# Swapping residues in an antibody against a DUF4351 protein

The target was a DUF4351 domain-containing protein from Nostocales, possibly just one domain of it. Its largely helical binding site combined hydrophobic side chains with acidic and basic ones. The binder was an antibody Fv, numbered sequentially along each chain.

Target sequence: MNLSQAYLEWEQQTELRGVERGKEQERREIVENLLLARFGVLDSQLAAIVQPILNLPATEYAALLLQFSSLSREDLLARFG

Starting design: VH: QVQLQESGPGLVAPSQSLSITCTVSGFSLTKYGVNWVRQPPGKGLEWLGMIFGRGNTLYNSALKSRLSISKDNSKSQVFLKMNSLHTDDTARYYCARDDYKARSYWGQGTTVTVSS VL: DIVLTQSPASLSASVGETVTITCRASGNIRNKLAWYQQKQGKSPQLLVYYANNLADGVPSRFSGSGSGTQYSLKINSLQPDDFGSYYCQHYGFFTTFGGGTKLEIK

Predicted complex (target, then binder):
């Protein structure tokens, strides 16, 4: 592998990492906004479950979102707190 | 102290329905969900489903059409019903409290044999 | 649905040895993984949650590690009381168990 090829591979990996960080930040903001909309507040207990929710596999994340309006604050804190 | 105890019929005929009761103490069913897990003889653990504190349920997709989980908060009881039993449903059935630390509290289990 | 593939299915080892059991997930489970010990005729006992946190009362010779789709349970300095079956579990929104590993002490 020559230096030009190594540079191009490094550049592509740097861009891919940047895109993934942006997607994660947007997902975080979405979950925070959903909690705020659902419960009217994003207090320390609810803020603490954001990362655990983001850690769900994609299909499980979708299943949670489909039930989000019917789960209580207590159910969410017990599962993700 | 947190405790769970399963009670079931022992022996059930194929094609009939299974009903198992999980009686809990030391915690409120309005605050914690309860999971059902089974283990066929000599085999691994299989999650069946759960009921949340507010009453929403989740089921194993492969078994969903035959399962029903319900509860009576005032009696501290959770109920598992499974329809259309097969001999393959022979297993030890457990209830376990739902927790952010996975499943720390389990009942001792109850054995159900499906046989003609 | 997440599928957990546990290996090996069975394992024999001597007292004092170190063993490692692995659990591979069909998708990224982001450390929502637990390990259980089950002795014959008993209920499962929680060993590890969130991939690497020991449950209360579990000896420090047990440890969990991994991320993404690959996870491991390590048991240092095996004791006679460690024989039995071990299960990994994903507990995100749904729950899935691995197939189990039977550990026999030589």
């Amino acid at each position: 592998m020559n230096l030009s090829q190594a540079y191009l591979e490094w550049e592509q990996q740097t861009e891919l990492r940047g895109v993934e960080r942006g997607k994660e930040q947007e997902r975080r903001e979405i979950v925070e906004n959903l909690l705020l909309a659902r419960f009217g507040v994003l207090d320390s207990q609810l803020a603490a479950i954001v990362q655990p929710i983001l850690n769900l596999p994609a299909t499980e994340y979708a299943a949670l979102l489909l039930q989000f309006s019917s789960l209580s604050r207590e159910d969410l804190l017990a599962r993700f707190g | 102290q947190v405790q769970l105890q399963e009670s079931g019929p022992g022996l059930v005929a194929p094609s009939q329905s299974l009903s198992i009761t999980c009686t809990v103490s030391g915690f409120s069913l309005t605050k914690y969900g309860v999971n059902w897990v089974r283990q066929p003889p000599g085999k691994g653990l299989e999650w069946l489903g759960m009921i949340f504190g507010r009453g929403n349920t989740l089921y194993n997709s492969a078994l969903k059409s035959r399962l029903s989980i319900s509860k009576d908060n005032s009696k501290s009881q959770v109920f598992l019903k499974m329809n259309s039993l097969h001999t393959d449903d022979t297993a030890r059935y457990y209830c376990a409290r739902d927790d952010y630390k996975a499943r720390s509290y389990w009942g001792q289990g109850t054995t159900v044999t499906v046989s003609s | 649905d997440i599928v957990l593939t546990q290996s090996p299915a069975s394992l024999s080892a001597s007292v004092g040895e170190t063993v490692t059991i692995t659990c591979r997930a069909s998708g990224n489970i982001r450390n929502k993984l637990a390990w259980y010990q089950q002795k014959q005729g008993k209920s499962p006992q929680l060993l590890v949650y969130y991939a690497n946190n020991l449950a209360d009362g579990v000896p420090s010779r047990f440890s969990g590690s991994g991320s993404g789709t690959q996870y491991s349970l390590k048991i240092n300095s095996l004791q006679p009381d460690d024989f039995g079956s071990y299960y990994c579990q994903h507990y995100g929104f749904f729950t899935t168990f691995g197939g189990g590993t039977k550990l026999e002490i030589k």

Initially, heavy-chain CDR-H2 lay against target residues S70 to D75, and heavy-chain D98 formed a salt bridge with target R79. Light-chain CDR-L3 met target E60 and a hydrophobic patch including L56, A63 and L64.

All structures and binding changes here were computed, not measured in a laboratory.

## Step 1: Heavy-chain 52 and light-chain 30

Swapping heavy-chain F to A at position 52 and light-chain R to G at position 30 decreased predicted affinity. In CDR-H2, F52 had packed against target L71, D75 and R79; in CDR-L1, R30 had rested on target N55. Both swaps removed most or all of a side chain, perhaps leaving too little contact, but the variant had no reliable pose to confirm this.

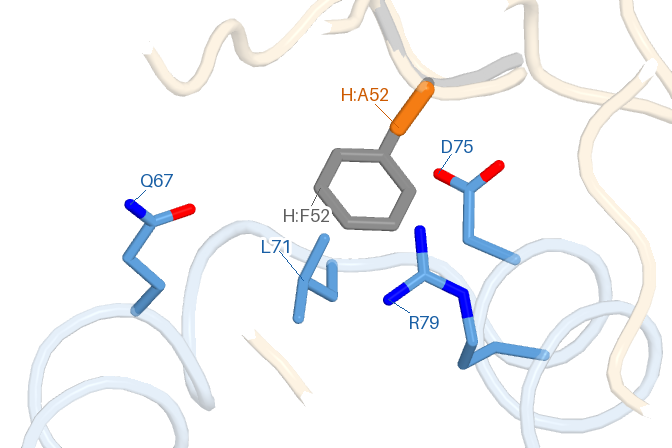
Heavy-chain F to A at position 52, laid onto the earlier pose near target L71, D75 and R79, with the old side chain gray, the new orange and target residues blue. Dashes in these pictures mark polar contacts in a single prediction; only those that persist from model to model count as bonds in the text.

## Step 2: Heavy-chain 52 and light-chain 30

With heavy-chain F to L at position 52 and light-chain R to Y at position 30, predicted affinity increased. L52 packed only on target D75, while heavy-chain M50 now reached target R79. Heavy-chain N56 gained a hydrogen bond to target Q67 but loosened its contact with S70, and heavy-chain Y100 lost a backbone bond to target A78.

Light-chain Y30 kept the contact with target N55 without placing a positive charge near target R27. Relieved repulsion or a better-seated CDR-H2 could explain the gain. Both swaps entered the running best.

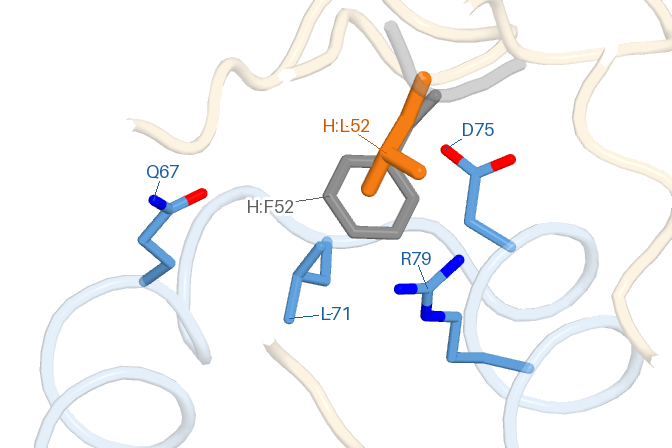
Heavy-chain F to L at position 52, with target Q67, L71, D75 and R79.

## Step 3: Heavy-chain 54 and light-chain 94

Heavy-chain R to T at position 54, paired with light-chain F to W at position 94, decreased predicted affinity sharply. R54 had lain on target S72 and D75, and F94 on target E60 and A63. Threonine may have been too short or tryptophan too bulky; no dependable pose emerged.

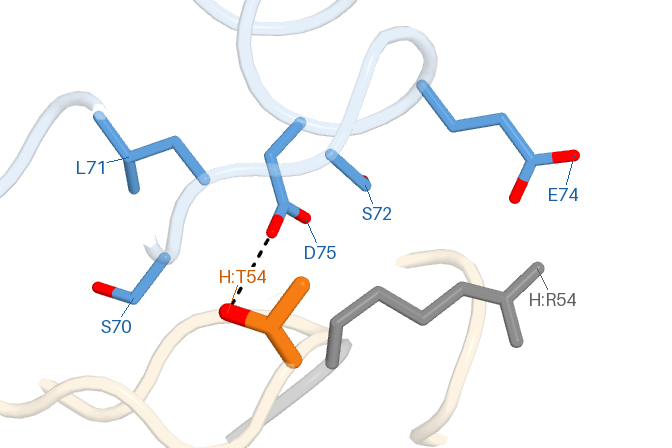
Heavy-chain R to T at position 54, with target S72, E74 and D75.

## Step 4: Heavy-chain 100 and light-chain 30

Heavy-chain Y to F at position 100 and light-chain Y to R at position 30 brought a large decrease in predicted affinity. Y100, in CDR-H3, had packed on target A78 and R79, and Y30 on target N55. Restoring arginine may have revived the repulsion with target R27, but the pose was uncertain, and losing Y100's hydroxyl could also have mattered.

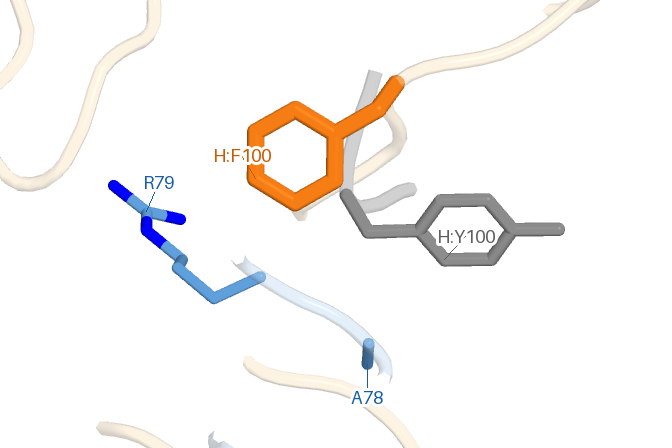
Heavy-chain Y to F at position 100, laid onto the earlier pose beside target A78 and R79.

## Step 5: Heavy-chain 52 and light-chain 93

After heavy-chain L to N at position 52 and light-chain F to Y at position 93, predicted affinity decreased steeply. F93 had nestled among target L56, A63, L64 and F80, where a hydroxyl might be costly to bury. Asparagine also made the residue against target D75 polar. Either could explain the result, as the variant could not be confidently placed.

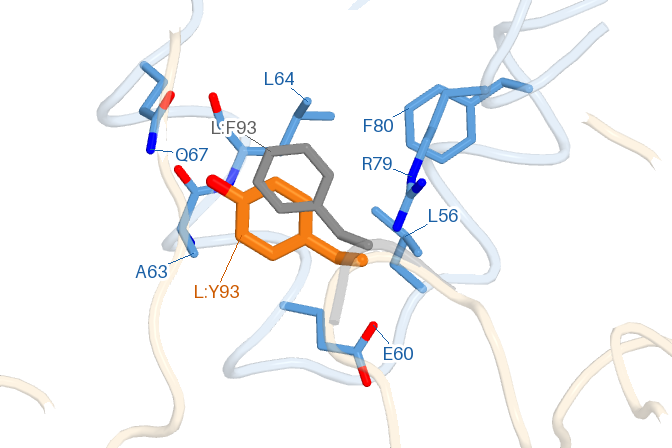
Light-chain F to Y at position 93, laid onto the earlier pose among target L56, A63, L64 and F80.

## Step 6: Heavy-chain 54

On its own, heavy-chain R to W at position 54 greatly decreased predicted affinity. Arginine had packed on target S72 and D75, with its backbone hydrogen-bonded to D75. Tryptophan yielded no trustworthy pose, suggesting that a broad, rigid ring suited this polar surface poorly.

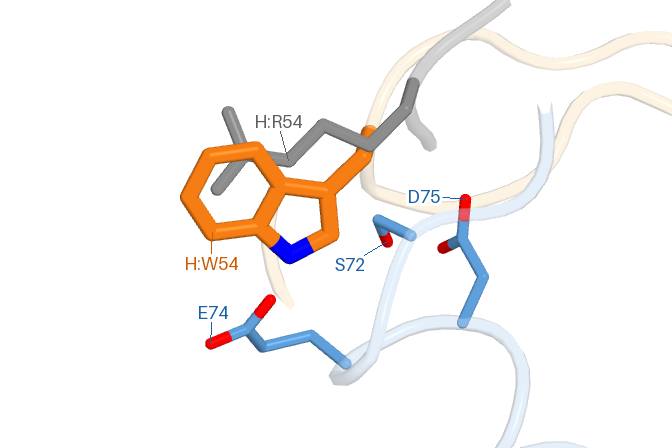
Heavy-chain R to W at position 54, with target S72, E74 and D75.

## Step 7: Heavy-chain 52 and light-chain 94

Swapping heavy-chain L to S at position 52 and light-chain F to T at position 94 decreased predicted affinity markedly. Small polar residues replaced the hydrophobic ones covering target D75, E60 and A63. Lost packing was a plausible cause, though the pose remained unresolved.

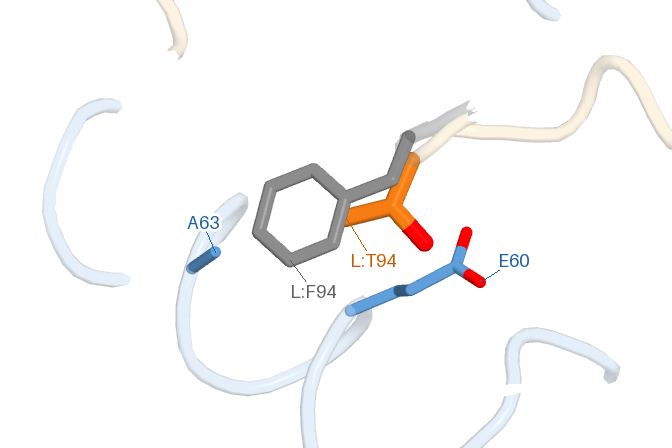
Light-chain F to T at position 94, laid onto the earlier pose beside target E60 and A63.

## Step 8: Heavy-chain 54

Heavy-chain R to E at position 54 decreased predicted affinity. Glutamate kept the contact with target S72 and the backbone bond to D75, but stopped packing on D75. Its negative charge probably sat badly near target E74 and D75, although this long, flexible residue cost less than tryptophan had.

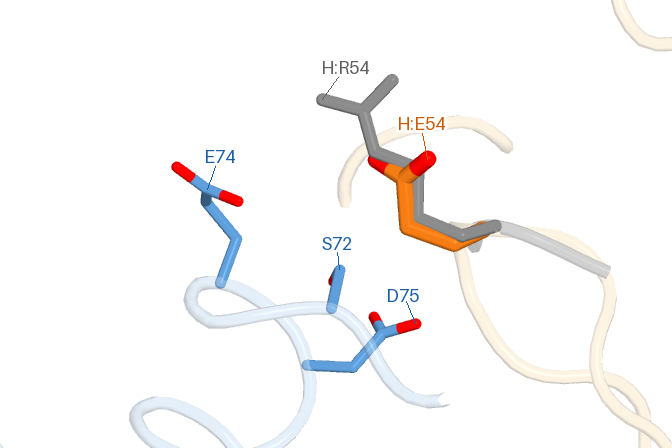
Heavy-chain R to E at position 54, with target S72, E74 and D75.

## Step 9: Heavy-chain 103

When the heavy chain took R to D at position 103, predicted affinity decreased. This CDR-H3 arginine had been close to the like-charged target R79, whereas aspartate made no lasting contact with the target. Removing an apparent repulsion was not enough, and the contacts did not explain the loss.

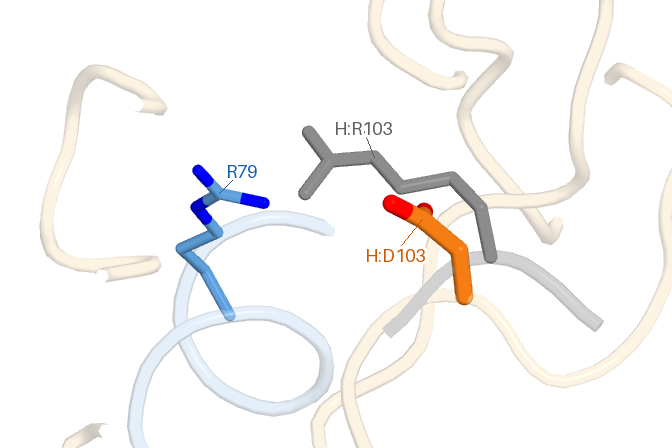
Heavy-chain R to D at position 103, with target R79.

## Step 10: Heavy-chain 99

Heavy-chain D to N at position 99 increased predicted affinity and joined the running best. Neither residue consistently touched the target, and the only contact change was that heavy-chain R54 stopped packing on target D75. The gain was presumably indirect, perhaps from removing a charge beside heavy-chain D98, the partner of target R79.

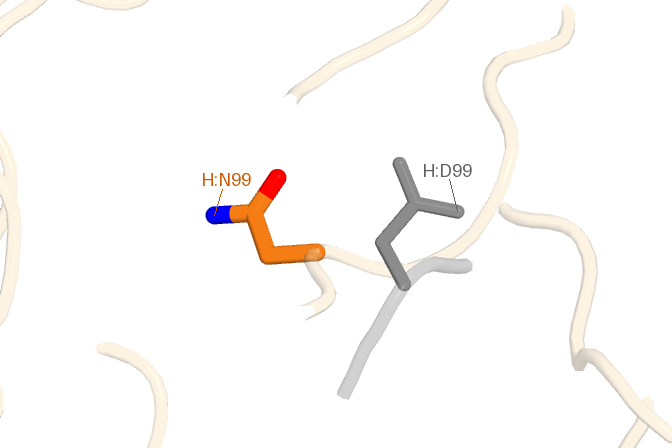
Heavy-chain D to N at position 99, with no target residue close enough to draw.

## Step 11: Heavy-chain 53

With heavy-chain G to S at position 53, predicted affinity decreased. Serine kept glycine's backbone bond to target D75 and added a side-chain hydrogen bond to it. That extra bond may not have repaid the loss of glycine's backbone freedom in CDR-H2.

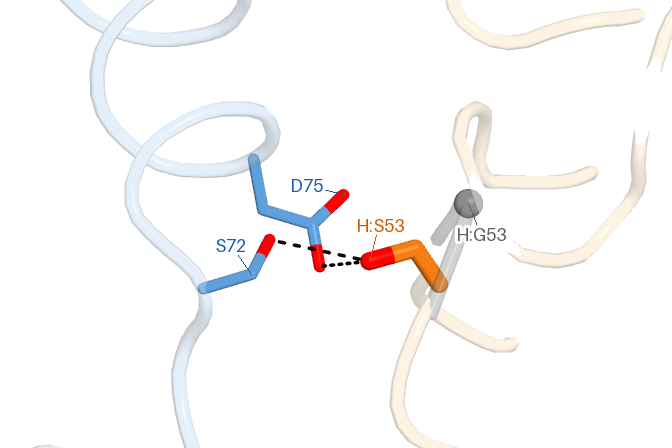
Heavy-chain G to S at position 53, with target S72 and D75.

## Step 12: Heavy-chain 56 and light-chain 93

Heavy-chain N to T at position 56, together with light-chain F to D at position 93, greatly decreased predicted affinity. N56 had hydrogen-bonded to target Q67 and S70, which the shorter threonine might not reach. Aspartate put a charge where F93 had met the hydrophobic patch, near acidic target E60. No convincing pose was available to separate these explanations.

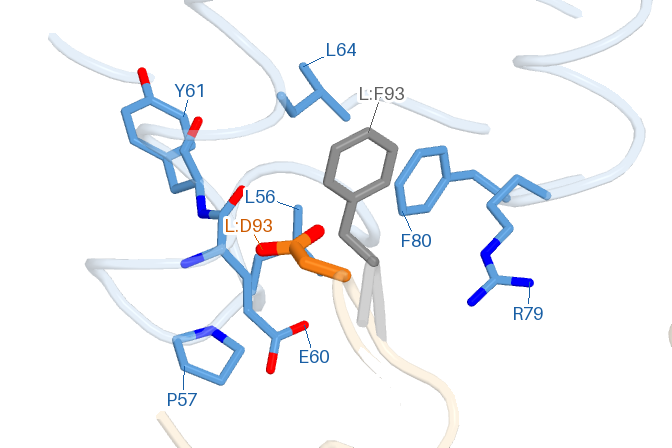
Light-chain F to D at position 93, laid onto the earlier pose near target L56, E60, L64 and F80.

## Step 13: Heavy-chain 52 and light-chain 93

Swapping heavy-chain L to Q at position 52 and light-chain F to L at position 93 produced a steep decrease in predicted affinity. Leucine might fill the space between target L56, L64 and F80 less fully than a flat ring. However, the pose was unreliable, and polar glutamine beside target D75 could equally have been responsible.

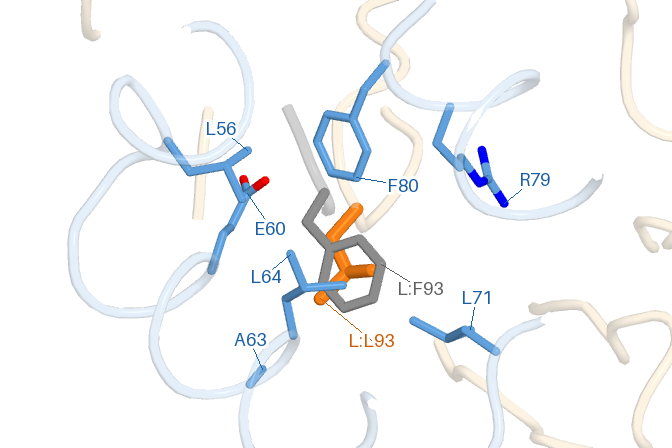
Light-chain F to L at position 93, with target L56, A63, L64 and F80.

## Step 14: Heavy-chain 53 and light-chain 92

Heavy-chain G to V at position 53 and light-chain G to F at position 92 decreased predicted affinity. The glycines' backbones had hydrogen-bonded to target D75 and R79, respectively. V53 only grazed D75, while F92 traded its bond for packing on target P52, L56 and F80.

Light-chain Y30 and K32 gained contacts, but heavy-chain R54 lost its backbone bond to target D75, and light-chain F93 its bond to target E60. The added bulk apparently displaced both loops.

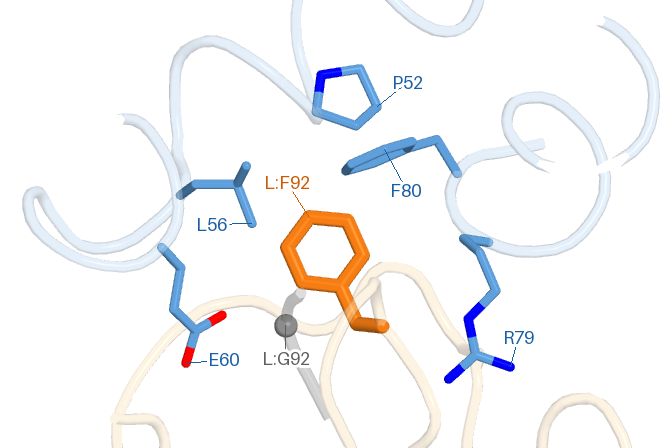
Light-chain G to F at position 92, with target P52, L56, R79 and F80.

## Step 15: Light-chain 92

Light-chain G to M at position 92, alone, sharply decreased predicted affinity. Methionine touched target L56, but the backbone bond to target R79 disappeared, as did light-chain H90's packing on target P57. As with phenylalanine, a side chain here seemed to disturb CDR-L3's close approach.

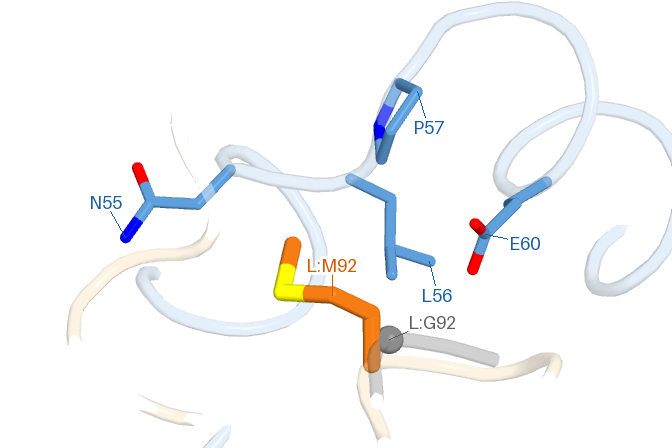
Light-chain G to M at position 92, with target N55, L56, P57 and E60.

## Step 16: Heavy-chain 32 and light-chain 94

With heavy-chain Y to F at position 32 and light-chain F to L at position 94, predicted affinity increased. Position 32, in CDR-H1, had no regular target contact before or after. L94 gave up target A63 but kept its packing and backbone bond with target E60, and light-chain H90 regained a hydrogen bond to E60. Leucine may have let the loop settle better, although an indirect contribution from F32 was possible. Both swaps were kept.

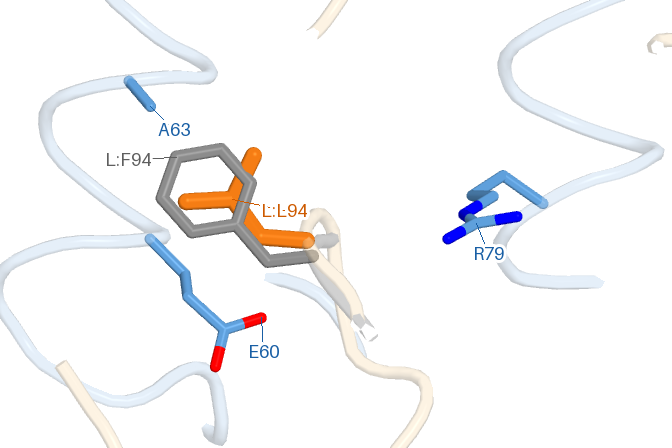
Light-chain F to L at position 94, with target E60, A63 and R79.

## The overall best design

The best design carried heavy-chain F32, L52 and N99 with light-chain Y30 and L94. Its predicted affinity had increased greatly over the start, and its modelled interface was moderately confident.

Final design: VH: QVQLQESGPGLVAPSQSLSITCTVSGFSLTKFGVNWVRQPPGKGLEWLGMILGRGNTLYNSALKSRLSISKDNSKSQVFLKMNSLHTDDTARYYCARDNYKARSYWGQGTTVTVSS VL: DIVLTQSPASLSASVGETVTITCRASGNIYNKLAWYQQKQGKSPQLLVYYANNLADGVPSRFSGSGSGTQYSLKINSLQPDDFGSYYCQHYGFLTTFGGGTKLEIK

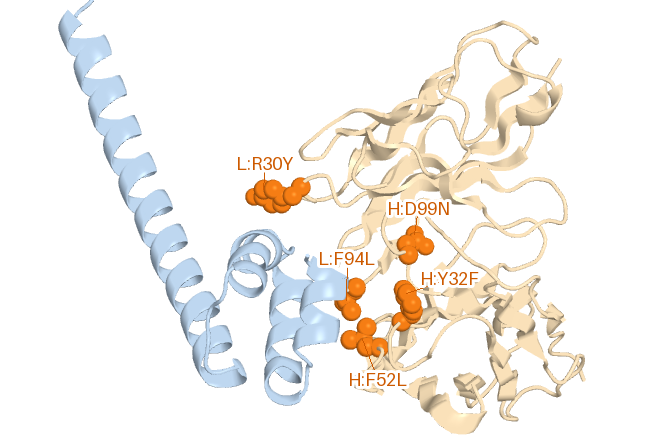
The final complex, with the target pale blue, the binder pale orange and side chains differing from the start as orange spheres.

## What this target wants

In the light chain, the predictions favored F93 against target L56, A63, L64, L71 and F80, flanked by glycine at 92 and a medium-sized hydrophobic residue at 94. This stretch's backbone bonded to target E60 and R79, supported by H90 at E60. Neutral Y30 covered target N55.

In the heavy chain, they favored L52, G53 and a long, positive R54 around target D75, with N56 bonding to target Q67 and S70, and D98 pairing with target R79. Neutral N99 and retained R103 were also preferred, for unclear reasons.

The clearest things to avoid were side chains at heavy-chain 53 or light-chain 92, even ones adding contacts, and a bulky ring or acid at heavy-chain 54. Polar residues at heavy-chain 52 and replacements for light-chain F93 also fared poorly in the predictions, but were only tested in pairs.